# Side-chain replacements in a minibinder against NirD

The target was NirD, the small subunit of nitrite reductase from Actinomycetota: MTGRGAAEEWQPICRMAELGVGRGVTALVHGQAVAIFRTPDDVVYALGNHDPFAGHVGGGIAKGIVGRRGTVPYVALPAHRHSFDLRTGRCLDDLQVTVPTYEVRVVEGVVLVGKRFRPGSGAVPDPAPDAPAPGRPARTAPH

The starting design was a 64-residue minibinder: MKLLPRVLPLKRKDEDGNYISIVYNFYKDEDGIIRVTKSEEDGDKDDIIIFSNDLEEAIEYVKQ

Modelled complex:
């Protein structure tokens, strides 16, 4: 009987147009700092903002720069040269390190953040391009 | 978007050990979402760095 939680708690954050492509911002969601990124193909990803390699110092993962390695979108933090897979939160440079990920939906241009996935759980959020209606996956953006 | 009557000036050290002035400004949109911008003493203009639904939470976050 484990399944979808009965209550969906989607927190509106911003409009997608307010996200710079390839750049991050911080969203404060119920006492948690969440790094939000928009990739060049207009997919929005959310990771926990705590940077495990920098500790308390610095602006967290949101200061990273988006890149792509093959099919893998990532965020790179130049200060310590670690990159995180935007889909899974896994550090590409230290396989024992994973940060939390968050569900993201984009509905009529509004970015919504939902459920947090614990690091290392194996569960990951679905990709979240812009969607025209609730429950419908966003279509892949053409280039 | 409306600038809130809350402005938070802070002094921080840069990487060279020099003090710089940073000013955080807080804006609220029609849906109640708080946006925080950061301005530095040298006149560089930053984009929105933080989104929040709680003004006091956003204030506490930038004070860290």
């Amino acid at each position: 009987m484990t399944g979808r939680g009965a209550a969906e708690e989607w927190q509106p954050i911003c409009r997608m147009a307010e996200l710079g492509v390839g750049r991050g911002v911080t969203a404060l969601v119920h006492g948690q700092a969440v790094a939000i990124f928009r990739t060049p193909d207009d997919v929005v990803y959310a990771l926990g903002n705590h940077d495990p390699f920098a500790g308390h110092v610095g602006g967290g993962i949101a200061k990273g720069i988006v890149g792509r390695r093959g099919t893998v979108p990532y965020v790179a933090l130049p200060a310590h040269r670690h990159s995180f897979d935007l889909r899974t939160g896994r550090c590409l440079d230290d396989l024992q390190v994973t940060v939390p990920t968050y569900e993201v939906r984009v509905v009529e241009g509004v970015v919504l953040v939902g459920k947090r996935f614990r690091p290392g759980s194996g569960a990951v959020p679905d990709p979240a391009p812009d969607a025209p209606a609730p429950g419908r996956p966003a279509r892949t953006a053409p280039h | 978007m409306k600038l809130l009557p809350r402005v938070l000036p802070l002094k921080r050290k840069d990487e060279d050990g020099n003090y710089i002035s940073i000013v955080y400004n807080f804006y609220k949109d029609e849906d109640g979402i708080i946006r925080v911008t950061k301005s530095e003493e040298d006149g560089d203009k930053d984009d929105i760095i933080i989104f929040s639904n709680d003004l006091e939470e956003a204030i506490e976050y930038v004070k860290q």

The site centered on a target strand running from Val25 to Leu28, with Pro12, Ile13, Cys14 and the helical Glu18 nearby. The binder's fourth strand paired with it through backbone hydrogen bonds, while its third strand and helix supplied further contacts.

Every verdict on binding came from a predicted interface, so structures and outcomes alike were computed, not measured. Each mutant was built from, and compared with, the best design so far, called the reference. Residues below belong to the binder unless assigned to the target.

## 1. I49V and I50L

On the fourth strand, Ile49 made a backbone hydrogen bond with target Thr26, and Ile50 rested against target Leu28. The mutant came out ahead in the prediction and became the reference. Val49 only grazed the target, but Leu50 reached both target Thr26 and Leu28, and Phe51 gained contact with target Ala27. The paired strands may have fitted more snugly, though neither replacement was tested alone.

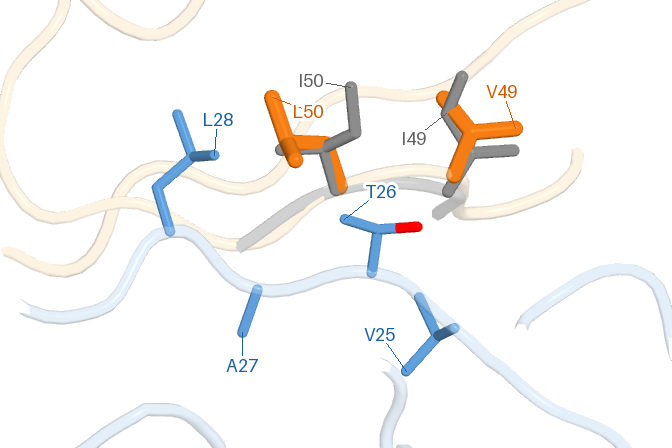
I49V and I50L beside target Val25 to Leu28, with old side chains in gray, new ones in orange and target residues in blue. Here and below, any dashes link polar atoms that lie close in one sampled model; some don't hold up in repeat predictions, and the text doesn't count them.

## 2. F51N and S52W

Phe51 lay against target Ile13, Cys14, Glu18, Val25 and Ala27, its backbone bonded to target Thr26 and Leu28. Ser52 touched target Leu28. Predicted affinity was far lower, and the binder could not be placed reliably. Asparagine probably left a largely nonpolar patch uncovered, and tryptophan may have crowded the strand.

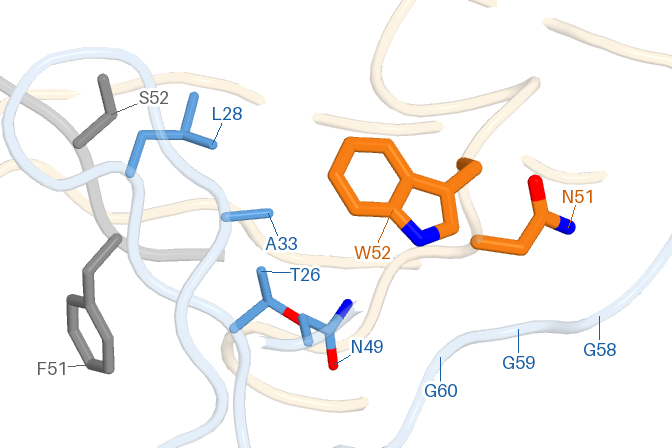
F51N and S52W, overlaid on the reference pose, near target Thr26, Leu28 and Ala33.

## 3. I33Y and F51W

Ile33, on the third strand, contacted target Pro12 and Ile13, next to the patch under Phe51. The calculation strongly disfavored the pair and gave no dependable complex. Both side chains grew, perhaps beyond the available space.

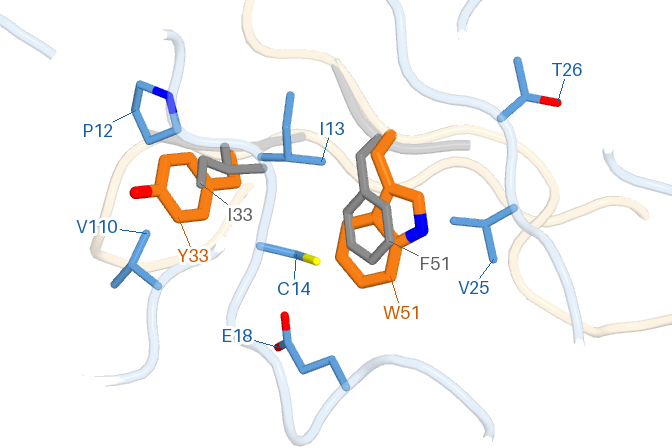
I33Y and F51W with target Pro12, Ile13, Cys14 and Val25.

## 4. E57Q and A58N

In the helix, Glu57 leaned on target Leu28, which Ala58 only brushed. This mutant fell far behind in the prediction, its placement uncertain. Asparagine suits helices less well than alanine, which may have contributed.

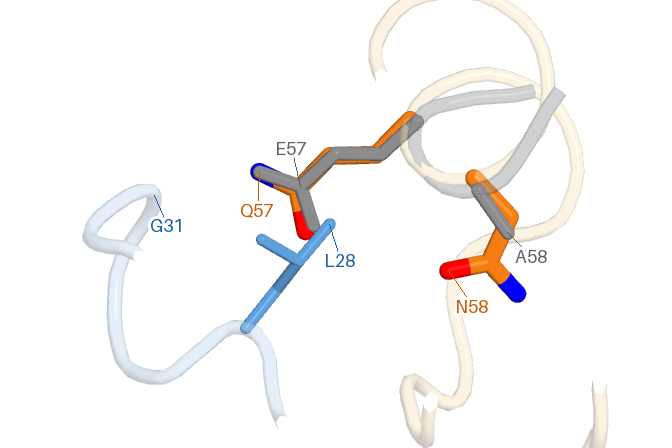
E57Q and A58N near target Leu28 and Gly31.

## 5. D31E and A58G

Loop residue Asp31 formed a salt bridge with target Arg15, and Ala58 lightly touched target Leu28. Predicted affinity was essentially unchanged, and the reference was kept. Glu31 held no lasting contact, while Gly58 retained the light touch, suggesting that this salt bridge was dispensable.

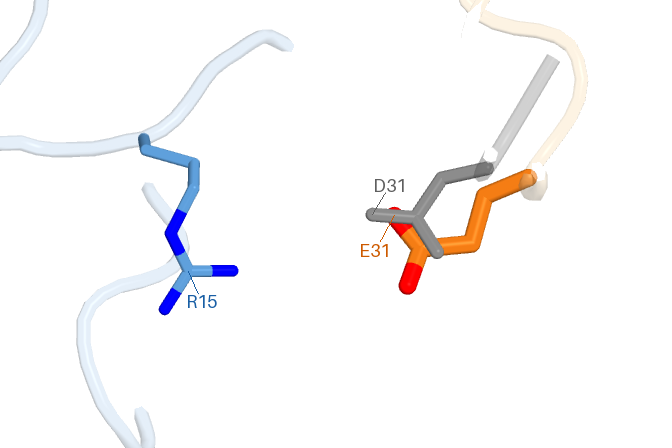
D31E with target Arg15.

## 6. K38R and L50R

Lys38, on the third strand, had no stable target partner, whereas Leu50 covered target Thr26 and Leu28. The replacements were predicted to diminish binding sharply, and no trustworthy arrangement emerged. A charge in place of leucine's nonpolar contact was the likelier cause.

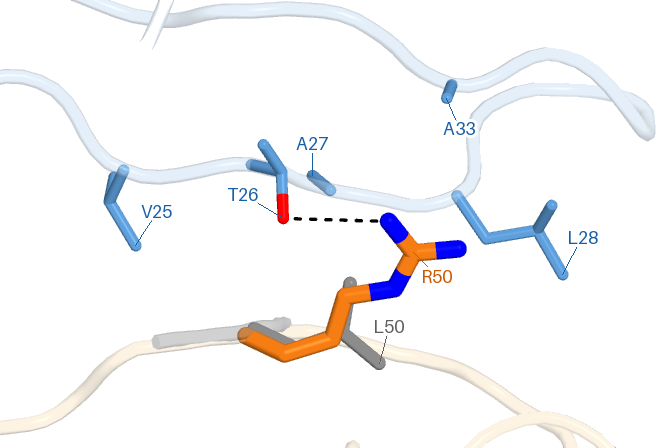
L50R beside target Thr26, Leu28 and Ala33.

## 7. R35L, L50D and A58L

Arg35, on the third strand, formed a salt bridge with target Glu18. Leu50 met target Thr26 and Leu28, and Ala58 skimmed the latter. The mutant was heavily disfavored by the calculation, with its position unresolved. The removed positive charge, a carboxylate facing leucine and added bulk in the helix could each have hurt.

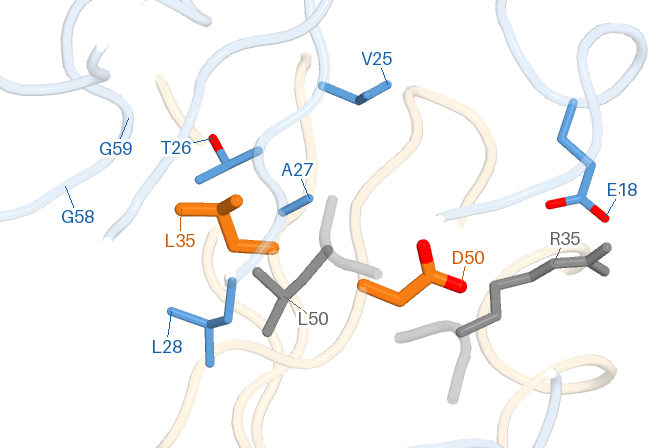
R35L and L50D with target Glu18, Thr26 and Leu28.

## 8. F51Q, N53Q and Y61F

Phe51 occupied its patch around target Ile13 and Val25, loop residue Asn53 grazed target Gln11, and helical Tyr61 lay across target Thr26, Leu28 and Ala33. Predicted affinity dropped steeply, leaving no reliable contacts to inspect. Loss of the ring at position 51 was a plausible cause, as in mutant 2.

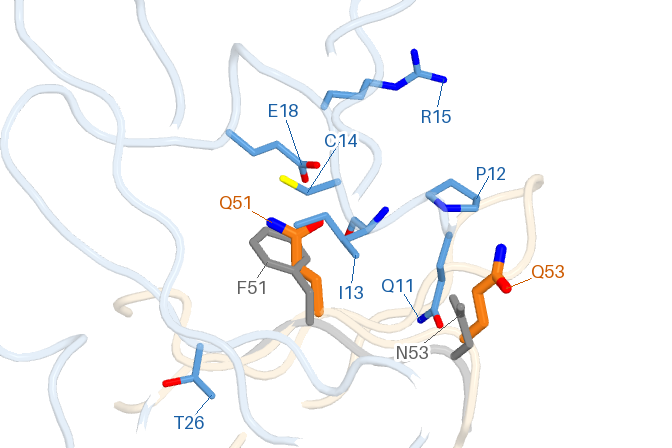
F51Q and N53Q, overlaid on the reference pose, near target Gln11, Pro12 and Ile13.

## 9. I48M, E57S and A58L

Ile48, on the fourth strand, made marginal contact with target Glu18 and Val25. Glu57 and, more faintly, Ala58 touched target Leu28. The prediction put this mutant far behind and could not settle its placement. Leucine may have been too large for position 58, or serine too short to replace Glu57.

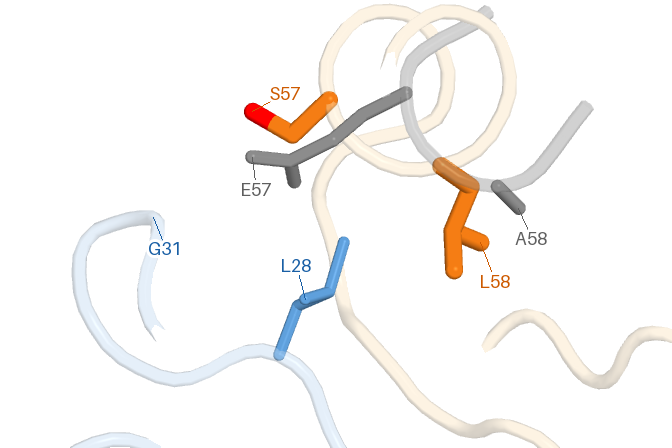
E57S and A58L near target Leu28 and Gly31.

## 10. D31F and V49Y

Asp31 paired with target Arg15, and Val49 brushed target Val25 and Thr26. Computed affinity was much lower, with no convincing binding geometry. Since mutant 5 had tolerated losing the salt bridge, the added aromatic bulk seemed the better explanation.

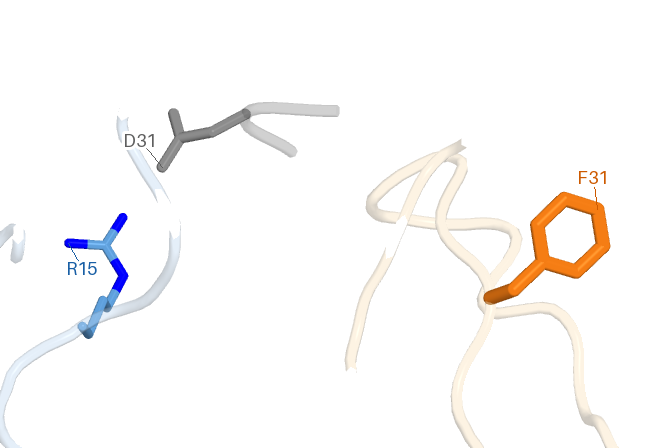
D31F, overlaid on the reference pose, with target Arg15.

## 11. N25Y, R35K and N53Q

Asn25, on the second strand, lacked a steady target contact, Arg35 paired with target Glu18, and Asn53 just reached target Gln11. The calculation favored this mutant, and all three replacements entered the reference. Tyr25 found no partner either, and Lys35 kept the salt bridge. Gln53 settled against target Gln11 and hydrogen-bonded to the backbone of target Pro12, as Asn53 had in the starting design. Glutamine's longer reach plausibly helped, although it was not tested alone.

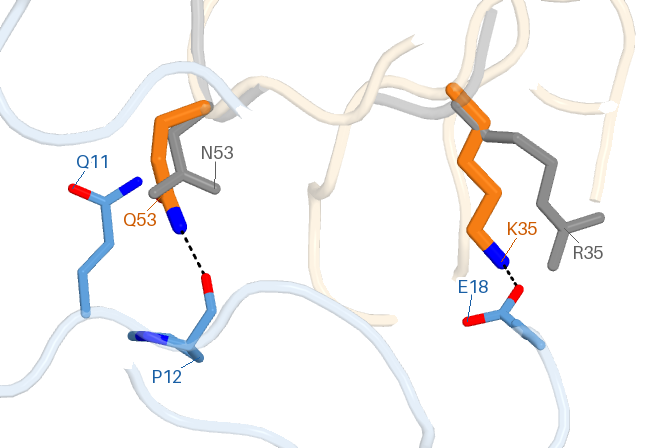
R35K and N53Q with target Gln11, Pro12 and Glu18.

## 12. F51H and E57D

Phe51 spanned target Ile13, Cys14, Glu18, Val25 and Ala27, while Glu57 rested on target Leu28. The pair came out far behind in the prediction. His51 kept the backbone bonds and most contacts but lost target Glu18, and Asp57 scarcely reached target Leu28. Ile33, Lys35 and Gln53 gained contacts around target Pro12 and Ile13. These apparently could not offset a smaller, more polar ring and a shorter helix side chain.

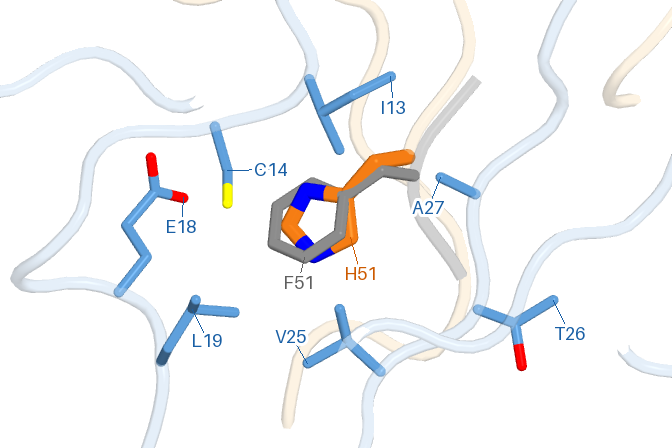
F51H among target Ile13, Cys14, Glu18, Val25 and Ala27.

## 13. I33M and L50F

Ile33 now only skimmed target Pro12 to Cys14, and Leu50 lay along target Thr26 to Leu28. Binding was predicted to weaken greatly, and the complex was poorly defined. Both replacements were nonpolar, which suggested that shape mattered as well as hydrophobicity.

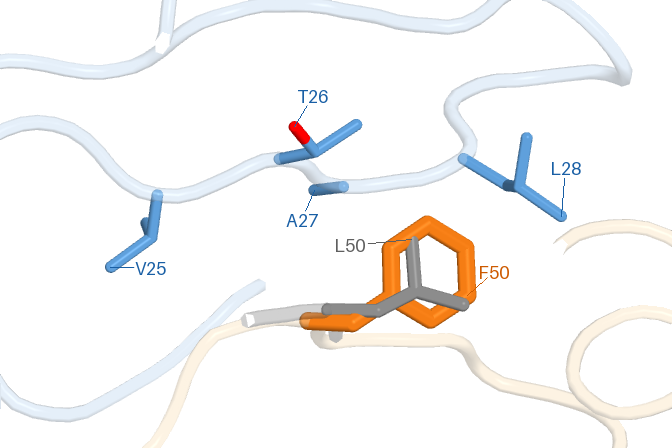
L50F beside target Val25 to Leu28.

## 14. V49H, Q53Y and E57L

In this reference, Val49 made a backbone bond with target Thr26, Gln53 engaged target Gln11 and Pro12, and Glu57 touched target Leu28. Predicted affinity was lower. Tyr53 contacted target Gln11 and Leu28 to His30 and bonded to the backbone of target Gly31, but His49 and Leu57 made only glancing contacts. Tyrosine's wider footprint seemingly did not repay the lost bonds to target Thr26 and Pro12.

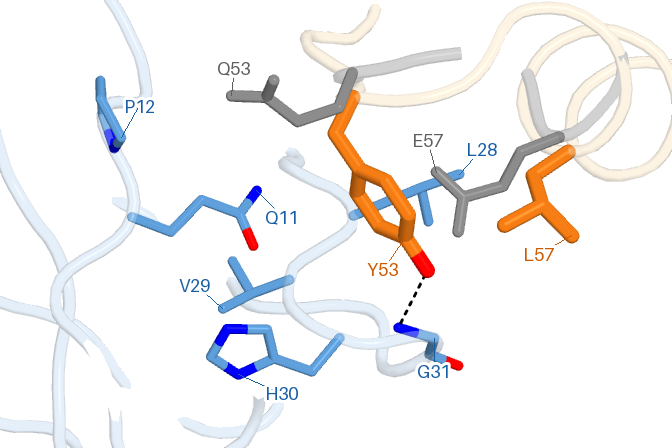
Q53Y and E57L with target Gln11, Pro12 and Leu28 to Gly31.

## 15. S52W and E57N

Ser52 and Glu57 both sat against target Leu28. The calculation disfavored the mutant by a wide margin and offered no credible placement. Tryptophan may again have been too bulky, and asparagine may have weakened the helix.

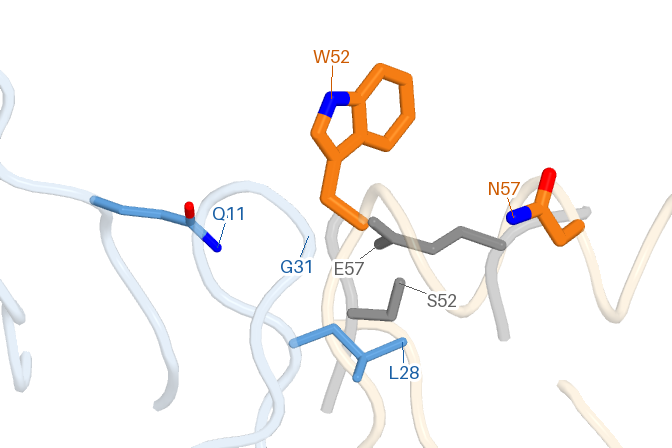
S52W and E57N, overlaid on the reference pose, near target Gln11, Leu28 and Gly31.

## 16. K35Y and Q53Y

Lys35 paired with target Glu18, and Gln53 met target Gln11 and Pro12. This mutant came out behind in the prediction. Tyr35 had no persistent contact, while Tyr53 lay on target Pro12 and kept the bond to its backbone but left target Gln11. Losing the salt bridge was one likely cost.

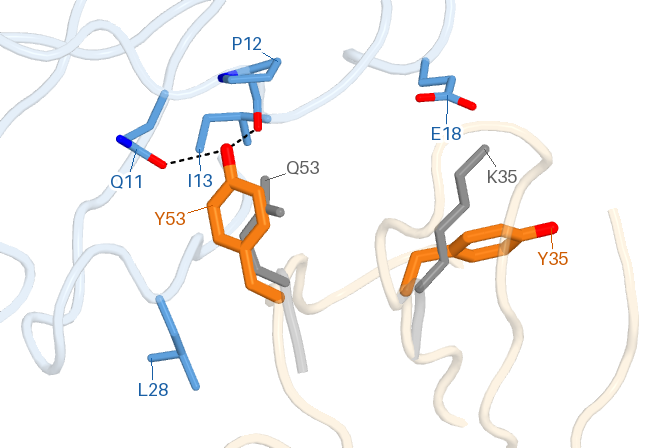
K35Y and Q53Y with target Gln11, Pro12 and Glu18.

## 17. L50T and F51N

Leu50 and Phe51 together covered target Val25 to Leu28, with the ring also reaching target Ile13, Cys14 and Glu18. Modelled affinity was far lower, and the binding mode was uncertain. Smaller polar side chains probably stripped the interface of its nonpolar center.

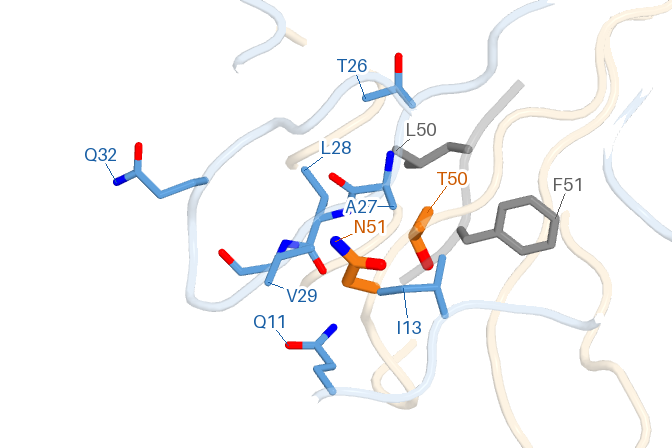
L50T and F51N, overlaid on the reference pose, near target Ile13 and Thr26 to Leu28.

## 18. E15D and D29T

Loop residue Glu15 grazed target Ala79, and Asp29, on the second strand, held its negative charge close to target Glu18. The replacements were predicted to boost binding, and both joined the reference. Asp15 had no steady contact, Thr29 lightly touched target Glu18, and Ile33 regained firm contact with target Pro12. Relief of charge repulsion was the likeliest reason, though E15D may have contributed.

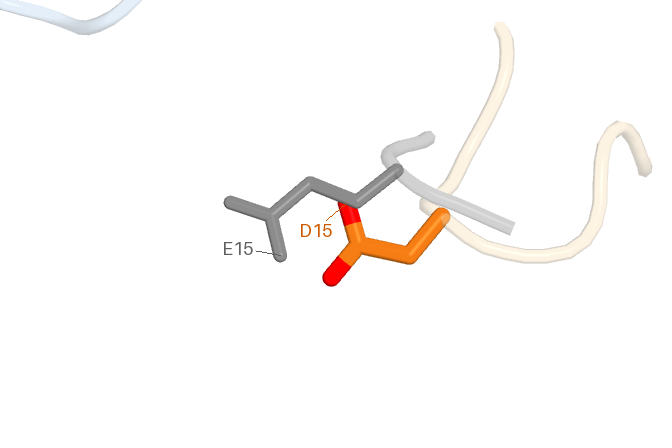
E15D, with the previous binder overlaid on the new pose and no target residue near enough to draw.

## 19. V49N and Q53M

Val49 brushed target Val25 and Thr26, while Gln53 touched target Gln11 and bonded to the backbone of target Pro12. The calculation strongly disfavored the pair. Asn49 contacted target Val25, Met53 lay against target Gln11 and Pro12, and Tyr61 lost target Thr26. Methionine's side chain cannot donate glutamine's hydrogen bond, and asparagine suits strands less well than valine, so either could have been responsible.

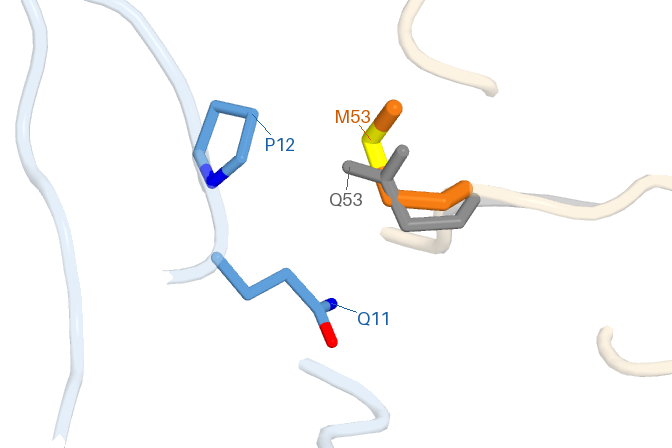
Q53M with target Gln11 and Pro12.

## The final design and the target's preferences

Mutant 18 was the best overall and came out far ahead of the start in the prediction. It carried E15D, N25Y, D29T, R35K, I49V, I50L and N53Q.

Its sequence was: MKLLPRVLPLKRKDDDGNYISIVYYFYKTEDGIIKVTKSEEDGDKDDIVLFSQDLEEAIEYVKQ

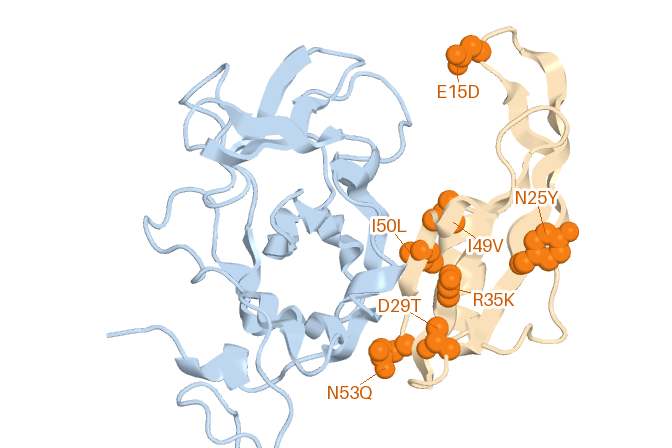
The final complex, with the target in pale blue, the binder in pale orange and side chains that differ from the start as orange spheres.

The predictions favored a binder strand paired with target Thr26 and Leu28, carrying leucine at position 50 and phenylalanine at 51 to cover the nonpolar surface. Ser52, Glu57 and Tyr61 surrounded target Leu28, and Ile33 covered target Pro12 and Ile13.

At the edges, they favored a positive residue at 35 and a neutral one at 29 near target Glu18, together with glutamine at 53 to bond to the backbone of target Pro12. The salt bridge from Asp31 to target Arg15 appeared optional.

Because replacements always came in groups, these preferences remained inferences. The predictions argued against polar, charged or larger side chains at 50 and 51, added bulk at 52 or 58, shortening Glu57, and giving up a small, strand-friendly residue at 49.